# Redesigning a Minibinder Against a Bacterial Antibiotic Biosynthesis Monooxygenase

The target is an antibiotic biosynthesis monooxygenase from Bacteria.

Target sequence: MYGLIAKLTAVPNKREELIKILEEGTKNMPGCRSYILAKDAADENVVWVTEIWDRAESHDASLSLATVKDSVARAKPLIAGFEKVAVTNPVGGVGFPSAS

Starting binder, 71 residues: SLSRREKRRIRRFAKGYSISFLRRLAVILMRAAGYEGNLEKIVKKMSKNDLIDFIIDVIDYIKQQKEAAAQ

Computed backbone of the complex, before any changes:
Amino acid sequence: MYGLIAKLTAVPNKREELIKILEEGTKNMPGCRSYILAKDAADENVVWVTEIWDRAESHDASLSLATVKDSVARAKPLIAGFEKVAVTNPVGGVGFPSAS
Amino acid sequence: SLSRREKRRIRRFAKGYSISFLRRLAVILMRAAGYEGNLEKIVKKMSKNDLIDFIIDVIDYIKQQKEAAAQ
Repeated sequence: MYGLIAKLTAVPNKREELIKILEEGTKNMPGCRSYILAKDAADENVVWVTEIWDRAESHDASLSLATVKDSVARAKPLIAGFEKVAVTNPVGGVGFPSAS
Repeated sequence: SLSRREKRRIRRFAKGYSISFLRRLAVILMRAAGYEGNLEKIVKKMSKNDLIDFIIDVIDYIKQQKEAAAQ
């Protein structure tokens, strides 16, 4: 499996809007096994995105999916910062997604 | 969305085809799902089993998009 952990910093007062846009555009992407958006507990502008994919190729392909491209375009003005914090190989745990 | 039984049936069916046929099928389905760009390059990196798994996910995505549009 292919895992991503990203930190997004929203422009002031736009975190909830940013979350809504990302939720709408990323539903049920082929090969995506988990896509979790979380508000940072301390920084009101920070959103954490934790992703699990069946393989890297599915994630790379998703960048060309029209719904994803549209959501990225809508989200971009609301993003003050972006950091890909980690690339991982998820192996298990409670709530770990199963293969289809 | 696709049921577990439906996914098993598609997998059994797909195993009977060559990888070159499955690559062409995957590209057709990905374009129907709304993927753009050089899709052939992406599917060439996949093993036959990985390609079958991905085809199932793309079919499920198309079905879910059609169900959402019918609301």

Every structure and every binding outcome described here was computed by a model; none was measured in a laboratory.

## Trial 1: A33→M and D53→K

The first trial changed two helical residues of the binder. A33, in helix 2, made only slight contact with the target's L65. D53, in helix 4, sat near the target's R55 without engaging it closely. The mutations put a longer, greasy side chain at 33 and reversed the charge at 53.

The pair is predicted to be strongly deleterious, so the starting design remained the running best. M33 did pack against P30 and L65, and K53 reached S100, hydrogen bonding to its backbone. But K53 also came close to R33, another positive charge, and repulsion there may be part of the cost. The binder's loop suffered as well: G34 and E36 lost their backbone hydrogen bonds to A66 and S64. The two mutations can't be separated.

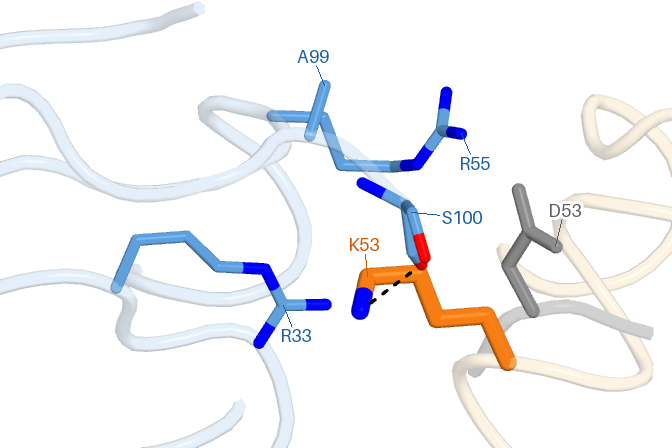
D53→K in close-up, with the old side chain in gray, the new one in orange and the target's R33, R55, A99 and S100 in blue. In every panel, a dashed line is a polar contact in that particular model; the discussion ignores those that don't recur across predictions.

## Trial 2: E36→V and G37→D

These neighbors lie in the binder loop that runs alongside the target's S64 to K69. E36 paired with S64 through backbone hydrogen bonds and formed a salt bridge with K69. G37 had no steady contact with the target.

The double mutant is a better predicted binder than the start, and it became the running best. V36 kept the backbone pairing with S64 and packed on K69. D37 took over the salt bridge to K69 and added hydrogen bonds to S64 from both its backbone and its side chain. A likely reason is that the acid was kept, one position along, while the loop gained polar contacts. The mutations came together, so neither can claim the gain alone.

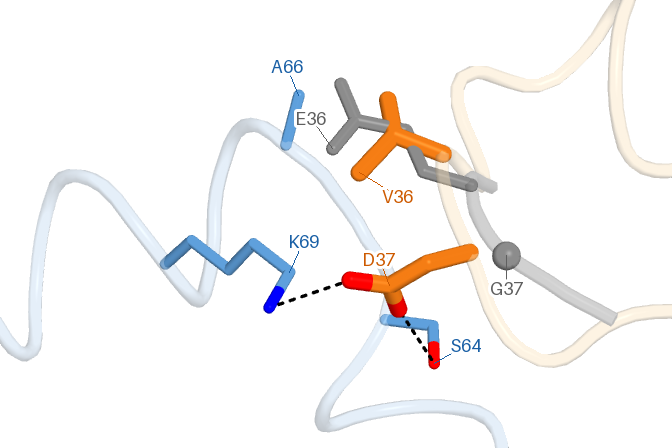
E36→V and G37→D beside the target's S64, A66 and K69.

## Trial 3: F54→M and Y61→W

Both positions are in helix 4. F54 packed on the target's S58 and A61, while Y61 lay against N28 and P30. One mutation swapped an aromatic ring for a flexible chain, and the other enlarged a ring.

This version is expected to be a much weaker binder, and the running best stood. M54 touched E57, S58 and A61 only lightly. W61 actually gained contacts, packing on N28, M29 and P30 and hydrogen bonding to the backbone of N28. The thinner packing at 54 is a plausible cause, though the trial doesn't isolate it.

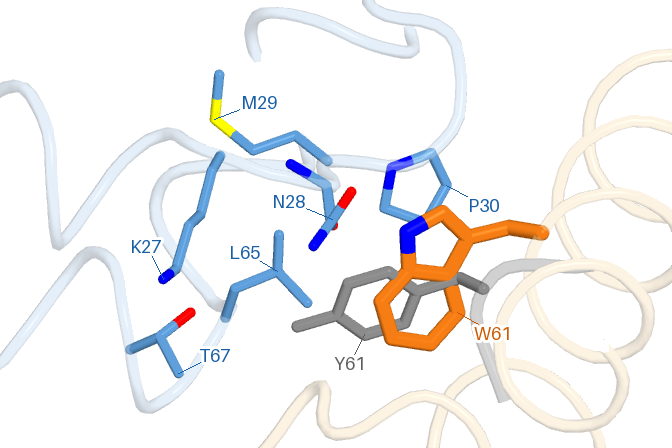
Y61→W near the target's N28, M29 and P30.

## Trial 4: K45→D and F54→P

K45, in helix 3, made slight contact with two acidic target residues, E57 and D60. F54 was again the helix 4 ring packed on S58 and A61. The mutations placed an acid at 45 and a proline at 54.

By the score the result is far inferior, and it was not carried forward. D45 had no steady contact with the target, and P54 left S58 and A61 to pack on R55 instead. Proline generally fits poorly within a helix, which may have hurt here, and an acid at 45 is an unpromising match for acidic neighbors. Which mutation mattered more is unknown.

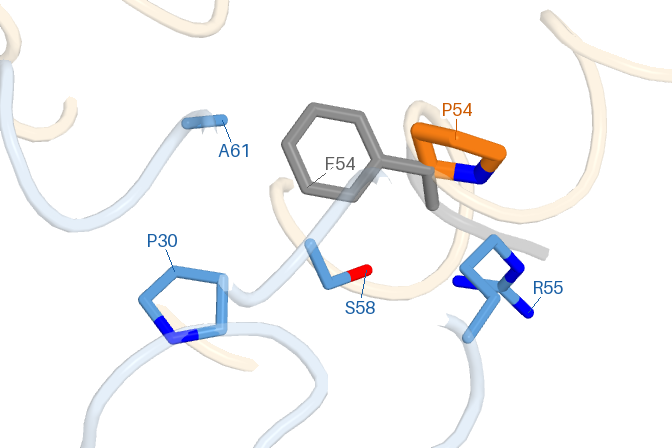
F54→P with the target's P30, R55, S58 and A61.

## Trial 5: M30→F and D50→Y

M30, in helix 2, brushed A61. D50, in helix 4, packed on the target's R55 and formed a salt bridge with it. Both mutations introduced aromatic rings.

The pair is predicted to bind more weakly, leaving the running best unchanged. F30 lost its predecessor's slight contact. Y50 packed on R55 and E57 and hydrogen bonded to S58, yet it could not replace the salt bridge, and nearby D53 lost its own salt bridge to R55 too. Less negative charge around R55 is the likeliest explanation.

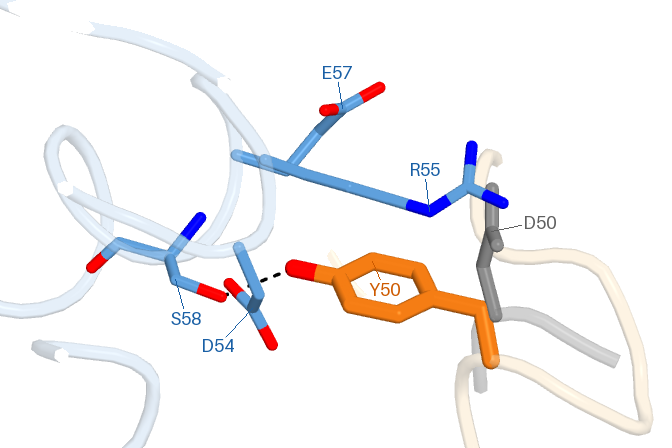
D50→Y alongside the target's D54, R55, E57 and S58.

## Trial 6: D57→E and Y61→N

D57, in helix 4, packed on P30 and formed a salt bridge with R33, but also sat close to the like-charged D54. One turn along, Y61 packed on N28 and P30. The mutations lengthened the acid and replaced the ring with a small polar side chain.

The new design is superior by the score and became the running best. N61 hydrogen bonded to the backbone of N28 while still packing on P30. E57 packed on P30 and G31, though its salt bridge to R33 was no longer seen and D54 remained close. The hydrogen bond from a compact side chain at 61 may account for some of the gain; the contacts at 57 don't clearly explain any.

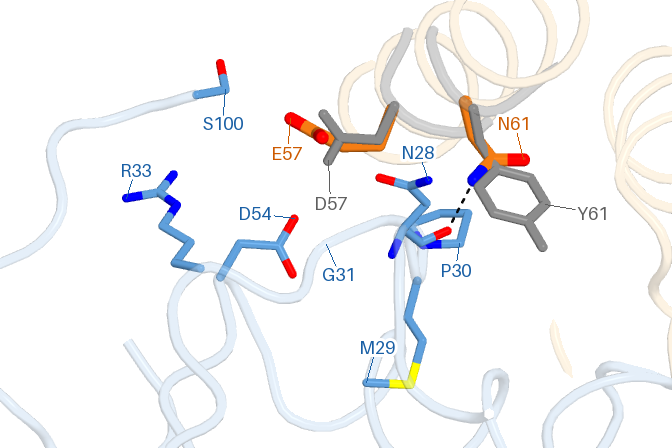
D57→E and Y61→N around the target's N28, P30, G31, R33 and D54.

## Trial 7: E57→Q and N61→L

The same two positions changed again. E57 packed on P30 and G31 near D54, and N61 held the backbone of N28. The mutations removed the charge from the first and the polarity from the second.

The outcome is a poorer predicted binder, so E57 and N61 stayed. Q57 kept only its packing on P30. L61 packed on N28 and P30 but had no means of hydrogen bonding to the N28 backbone, a loss that may well matter.

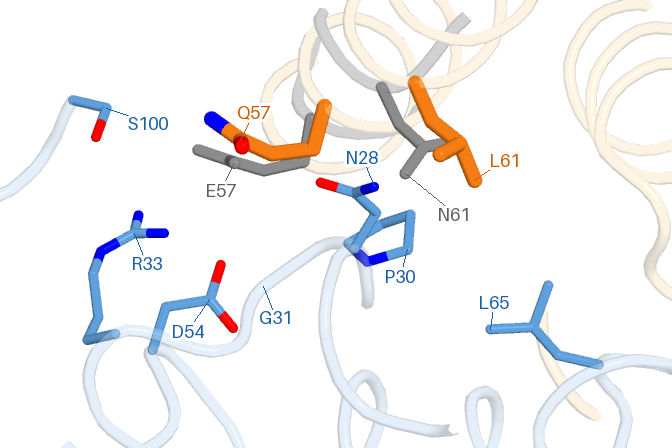
E57→Q and N61→L near the target's N28, P30, G31 and R33.

## Trial 8: G34→L and N61→W

G34, in the binder's loop, paired with the target's A66 through backbone hydrogen bonds. N61 was the small polar residue bound to N28's backbone. Both mutations added considerable bulk.

The model expects a much weaker binder, and the running best was retained. Surprisingly, the key contacts survived: L34 kept its pairing with A66, and W61 kept the hydrogen bond while packing on N28, M29 and P30. E57, however, lost its packing on P30. Added bulk is a possible culprit, but the contacts don't explain so large a drop.

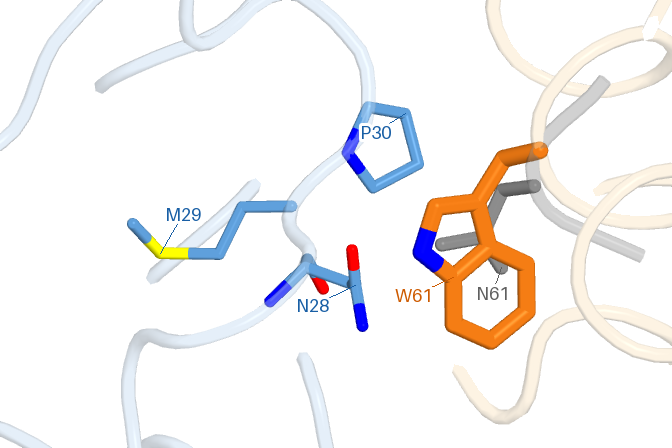
N61→W with the target's N28, M29 and P30.

## Trial 9: I42→A and D50→F

I42, in helix 3, packed on A61 in a target helix. D50 held R55 by a salt bridge. The mutations trimmed the first side chain and exchanged the second for a nonpolar ring.

This combination is predicted to be deleterious, and it was dropped. A42 made only slight contact with A61. F50 packed on R55 and E57 but offered no charge, and the D53 salt bridge to R55 disappeared as well. Lost packing and lost charge pairing both fit the result.

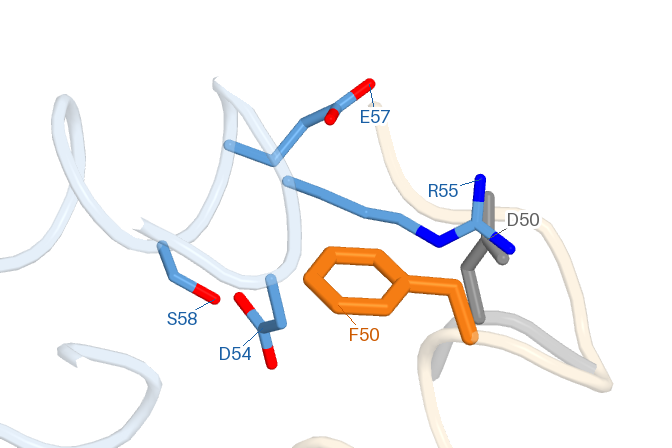
D50→F facing the target's R55, E57 and S58.

## Trial 10: D37→I and N61→L

D37 combined a salt bridge to K69 with hydrogen bonds to S64. N61 bonded to the backbone of N28. Both polar side chains became nonpolar.

The double mutant is inferior by a wide margin in the predictions, so the running best held. I37 kept the backbone hydrogen bond to S64 and packed on that residue, but the salt bridge was gone. L61 packed on N28 and P30 without a hydrogen bond. Losing polar partners at both ends of the interface is a reasonable explanation.

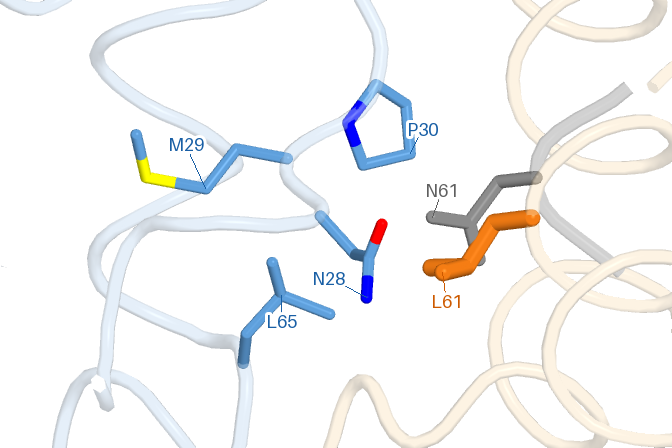
N61→L beside the target's N28, M29 and P30.

## Trial 11: D53→V and Q64→M

D53 now formed a salt bridge with R55. Q64, farther along helix 4, made slight contact with N28. Both mutations exchanged polar side chains for nonpolar ones.

The pair is expected to bind less well, and D53 and Q64 were kept. V53 packed on R55 but could not pair with its charge, the probable source of the loss. M64 touched N28 as lightly as Q64 had.

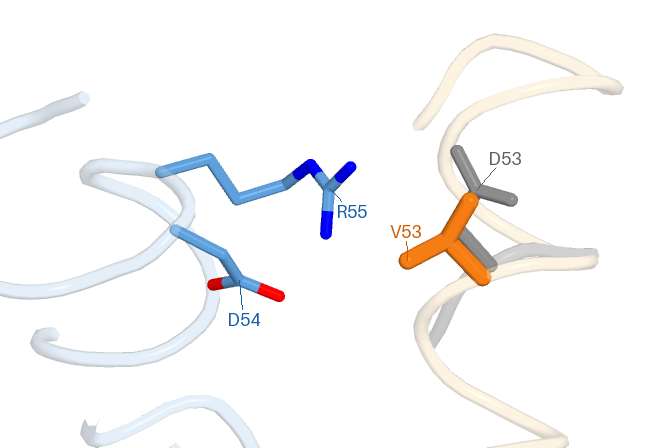
D53→V close to the target's D54 and R55.

## Trial 12: I42→Y and M46→H

I42 packed on A61, and M46, in the loop after helix 3, packed on E57. The mutations brought in a larger ring with a hydroxyl group and a smaller polar ring.

The score places this variant below the running best, which carried on. Y42 packed on D60 and A61 and hydrogen bonded to the backbone of D60; H46 still packed on E57. F54 lost its packing on A61, perhaps a sign of crowding, but the direct contacts don't account for the decline.

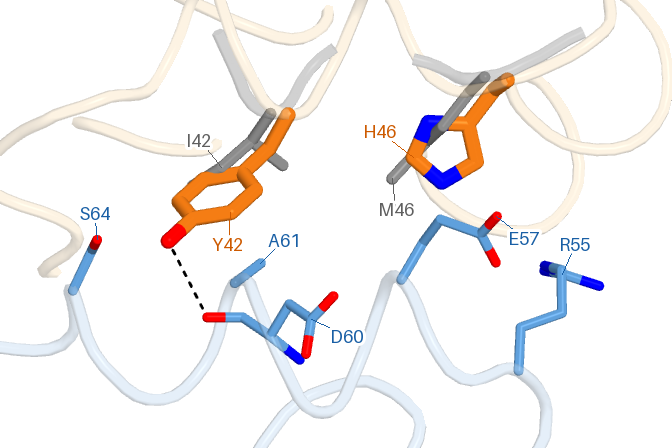
I42→Y and M46→H with the target's E57, D60 and A61.

## Trial 13: D37→H and I42→P

D37 was the loop acid paired with K69, and I42 the helix 3 residue packed on A61. Histidine replaced the first and proline the second.

The result is predicted to be deleterious, with no change to the running best. H37 kept a backbone hydrogen bond to S64 and formed another to K69, but not the salt bridge. P42 packed on E57 and A61, though proline is a poor fit for most helical positions. Either change could have contributed.

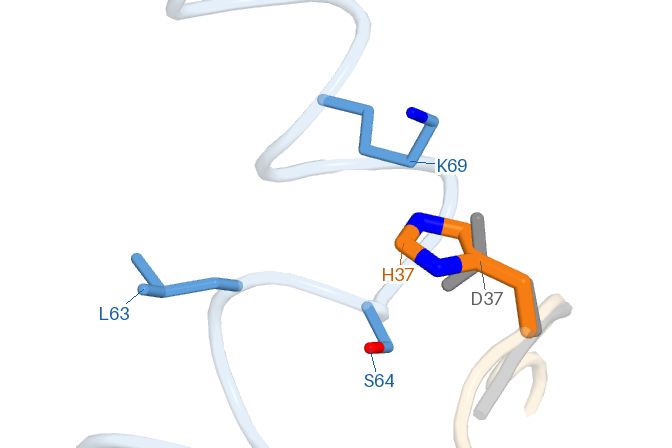
D37→H near the target's S64 and K69.

## Trial 14: F54→Y and E57→D

F54 packed on S58 and A61, and E57 on P30 and G31. The mutations added a hydroxyl group to the ring and returned the shorter acid to position 57.

This is a poorer predicted binder, so F54 and E57 remained. Y54 packed on P30 and S58 but left A61. D57 regained a salt bridge with R33, yet that did not rescue the design. Weaker nonpolar contact at 54 is one possible reason.

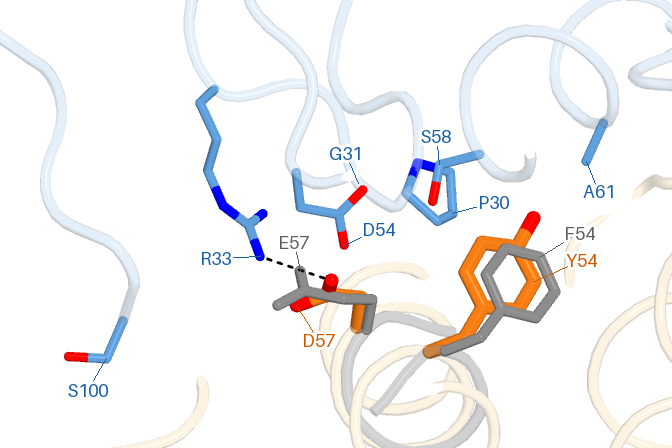
F54→Y and E57→D around the target's P30, R33, S58 and A61.

## Trial 15: A33→T and V36→L

A33 made slight contact with L65. V36 paired with S64 through its backbone and packed on A66 and K69. Both mutations were modest increases in size.

Even so, the variant is predicted to bind far more weakly, and it was set aside. T33 lightly touched P30 and L65, and L36 reproduced every contact V36 had made. Nothing in the contacts explains the size of the loss.

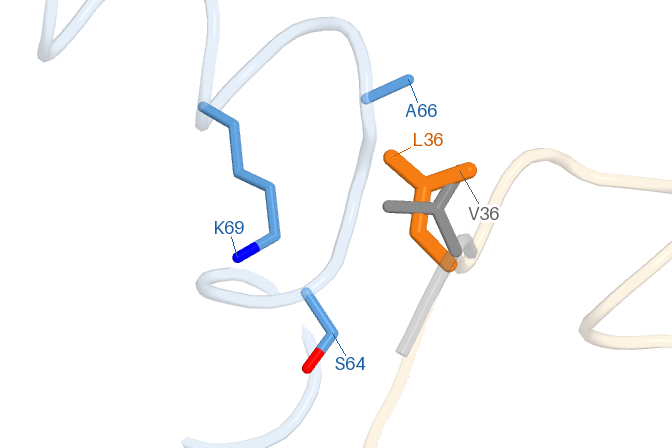
V36→L against the target's S64, A66 and K69.

## Trial 16: L39→E and M46→F

L39, in helix 3, had no steady contact with the target. M46 packed on E57. The mutations exchanged a greasy residue for an acid at 39 and a flexible chain for an aromatic ring at 46.

The combination is predicted to be beneficial, and it replaced the running best. F46 packed on both R55 and E57, so its broader nonpolar surface may have helped. E39 still made no steady contact, and any contribution from it is not explained by the interface.

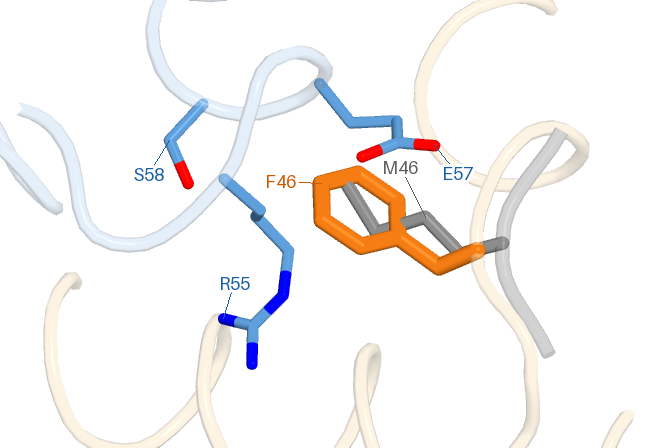
M46→F beside the target's R55 and E57.

## The final design

The overall best is the design from this last trial, carrying E36→V, G37→D, L39→E, M46→F, D57→E and Y61→N. It is predicted to bind far more tightly than the start.

Final binder: SLSRREKRRIRRFAKGYSISFLRRLAVILMRAAGYVDNEEKIVKKFSKNDLIDFIIEVIDNIKQQKEAAAQ

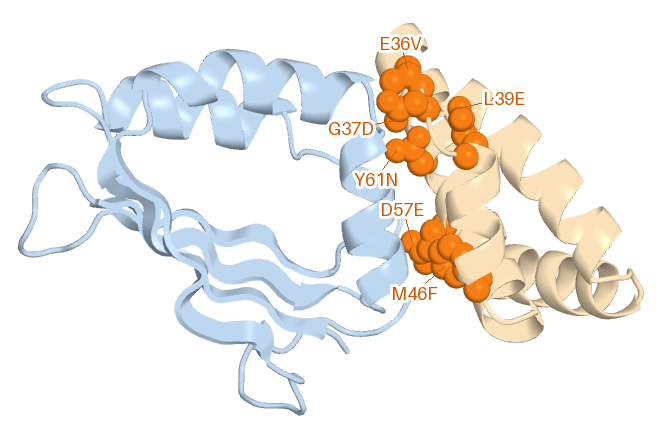
The whole final complex, with the target in pale blue, the binder in pale orange and the side chains that differ from the start as orange spheres.

## What this target wants from a binder

Every trial changed two residues, so these lessons are what the predictions favor, not proof about any single mutation.

The binder's loop from G34 to D37 lies along the target's S64 to K69. Backbone hydrogen bonds from 34 and 36 support it, and an acid at 37 suits K69; isoleucine and histidine there both came with losses. Valine at 36 was part of a gain and leucine part of a large loss, despite matching contacts. Position 33 is best left as a small alanine, since both replacements accompanied large losses.

The target's R55 favors negative charge. D50 and D53 both pair with it in the final model, and every uncharged replacement at either position, like the lysine at 53, came in a weaker predicted design. Nonpolar contact complements those charges: F46 packs on R55 and E57, I42 on A61, and F54 on S58 and A61. No substitute tried at 42 or 54 was part of an improvement, and proline is a particular risk in the helices.

At the far end of helix 4, V58 and E57 pack on P30, and E57 also pairs with R33 in the final model. The preference for glutamate over aspartate at 57 is tentative. Position 61 favors a small polar side chain that can hydrogen bond to the backbone of N28. Leucine lacks that ability, and tryptophan kept the bond yet still appeared only in much weaker predicted designs.

Overall, the predictions favor acids facing K69, R55 and R33, compact nonpolar packing on P30 and A61, and a polar contact at N28. They argue against removing those charges, placing positive charge near R33, or adding bulk merely to gain contacts.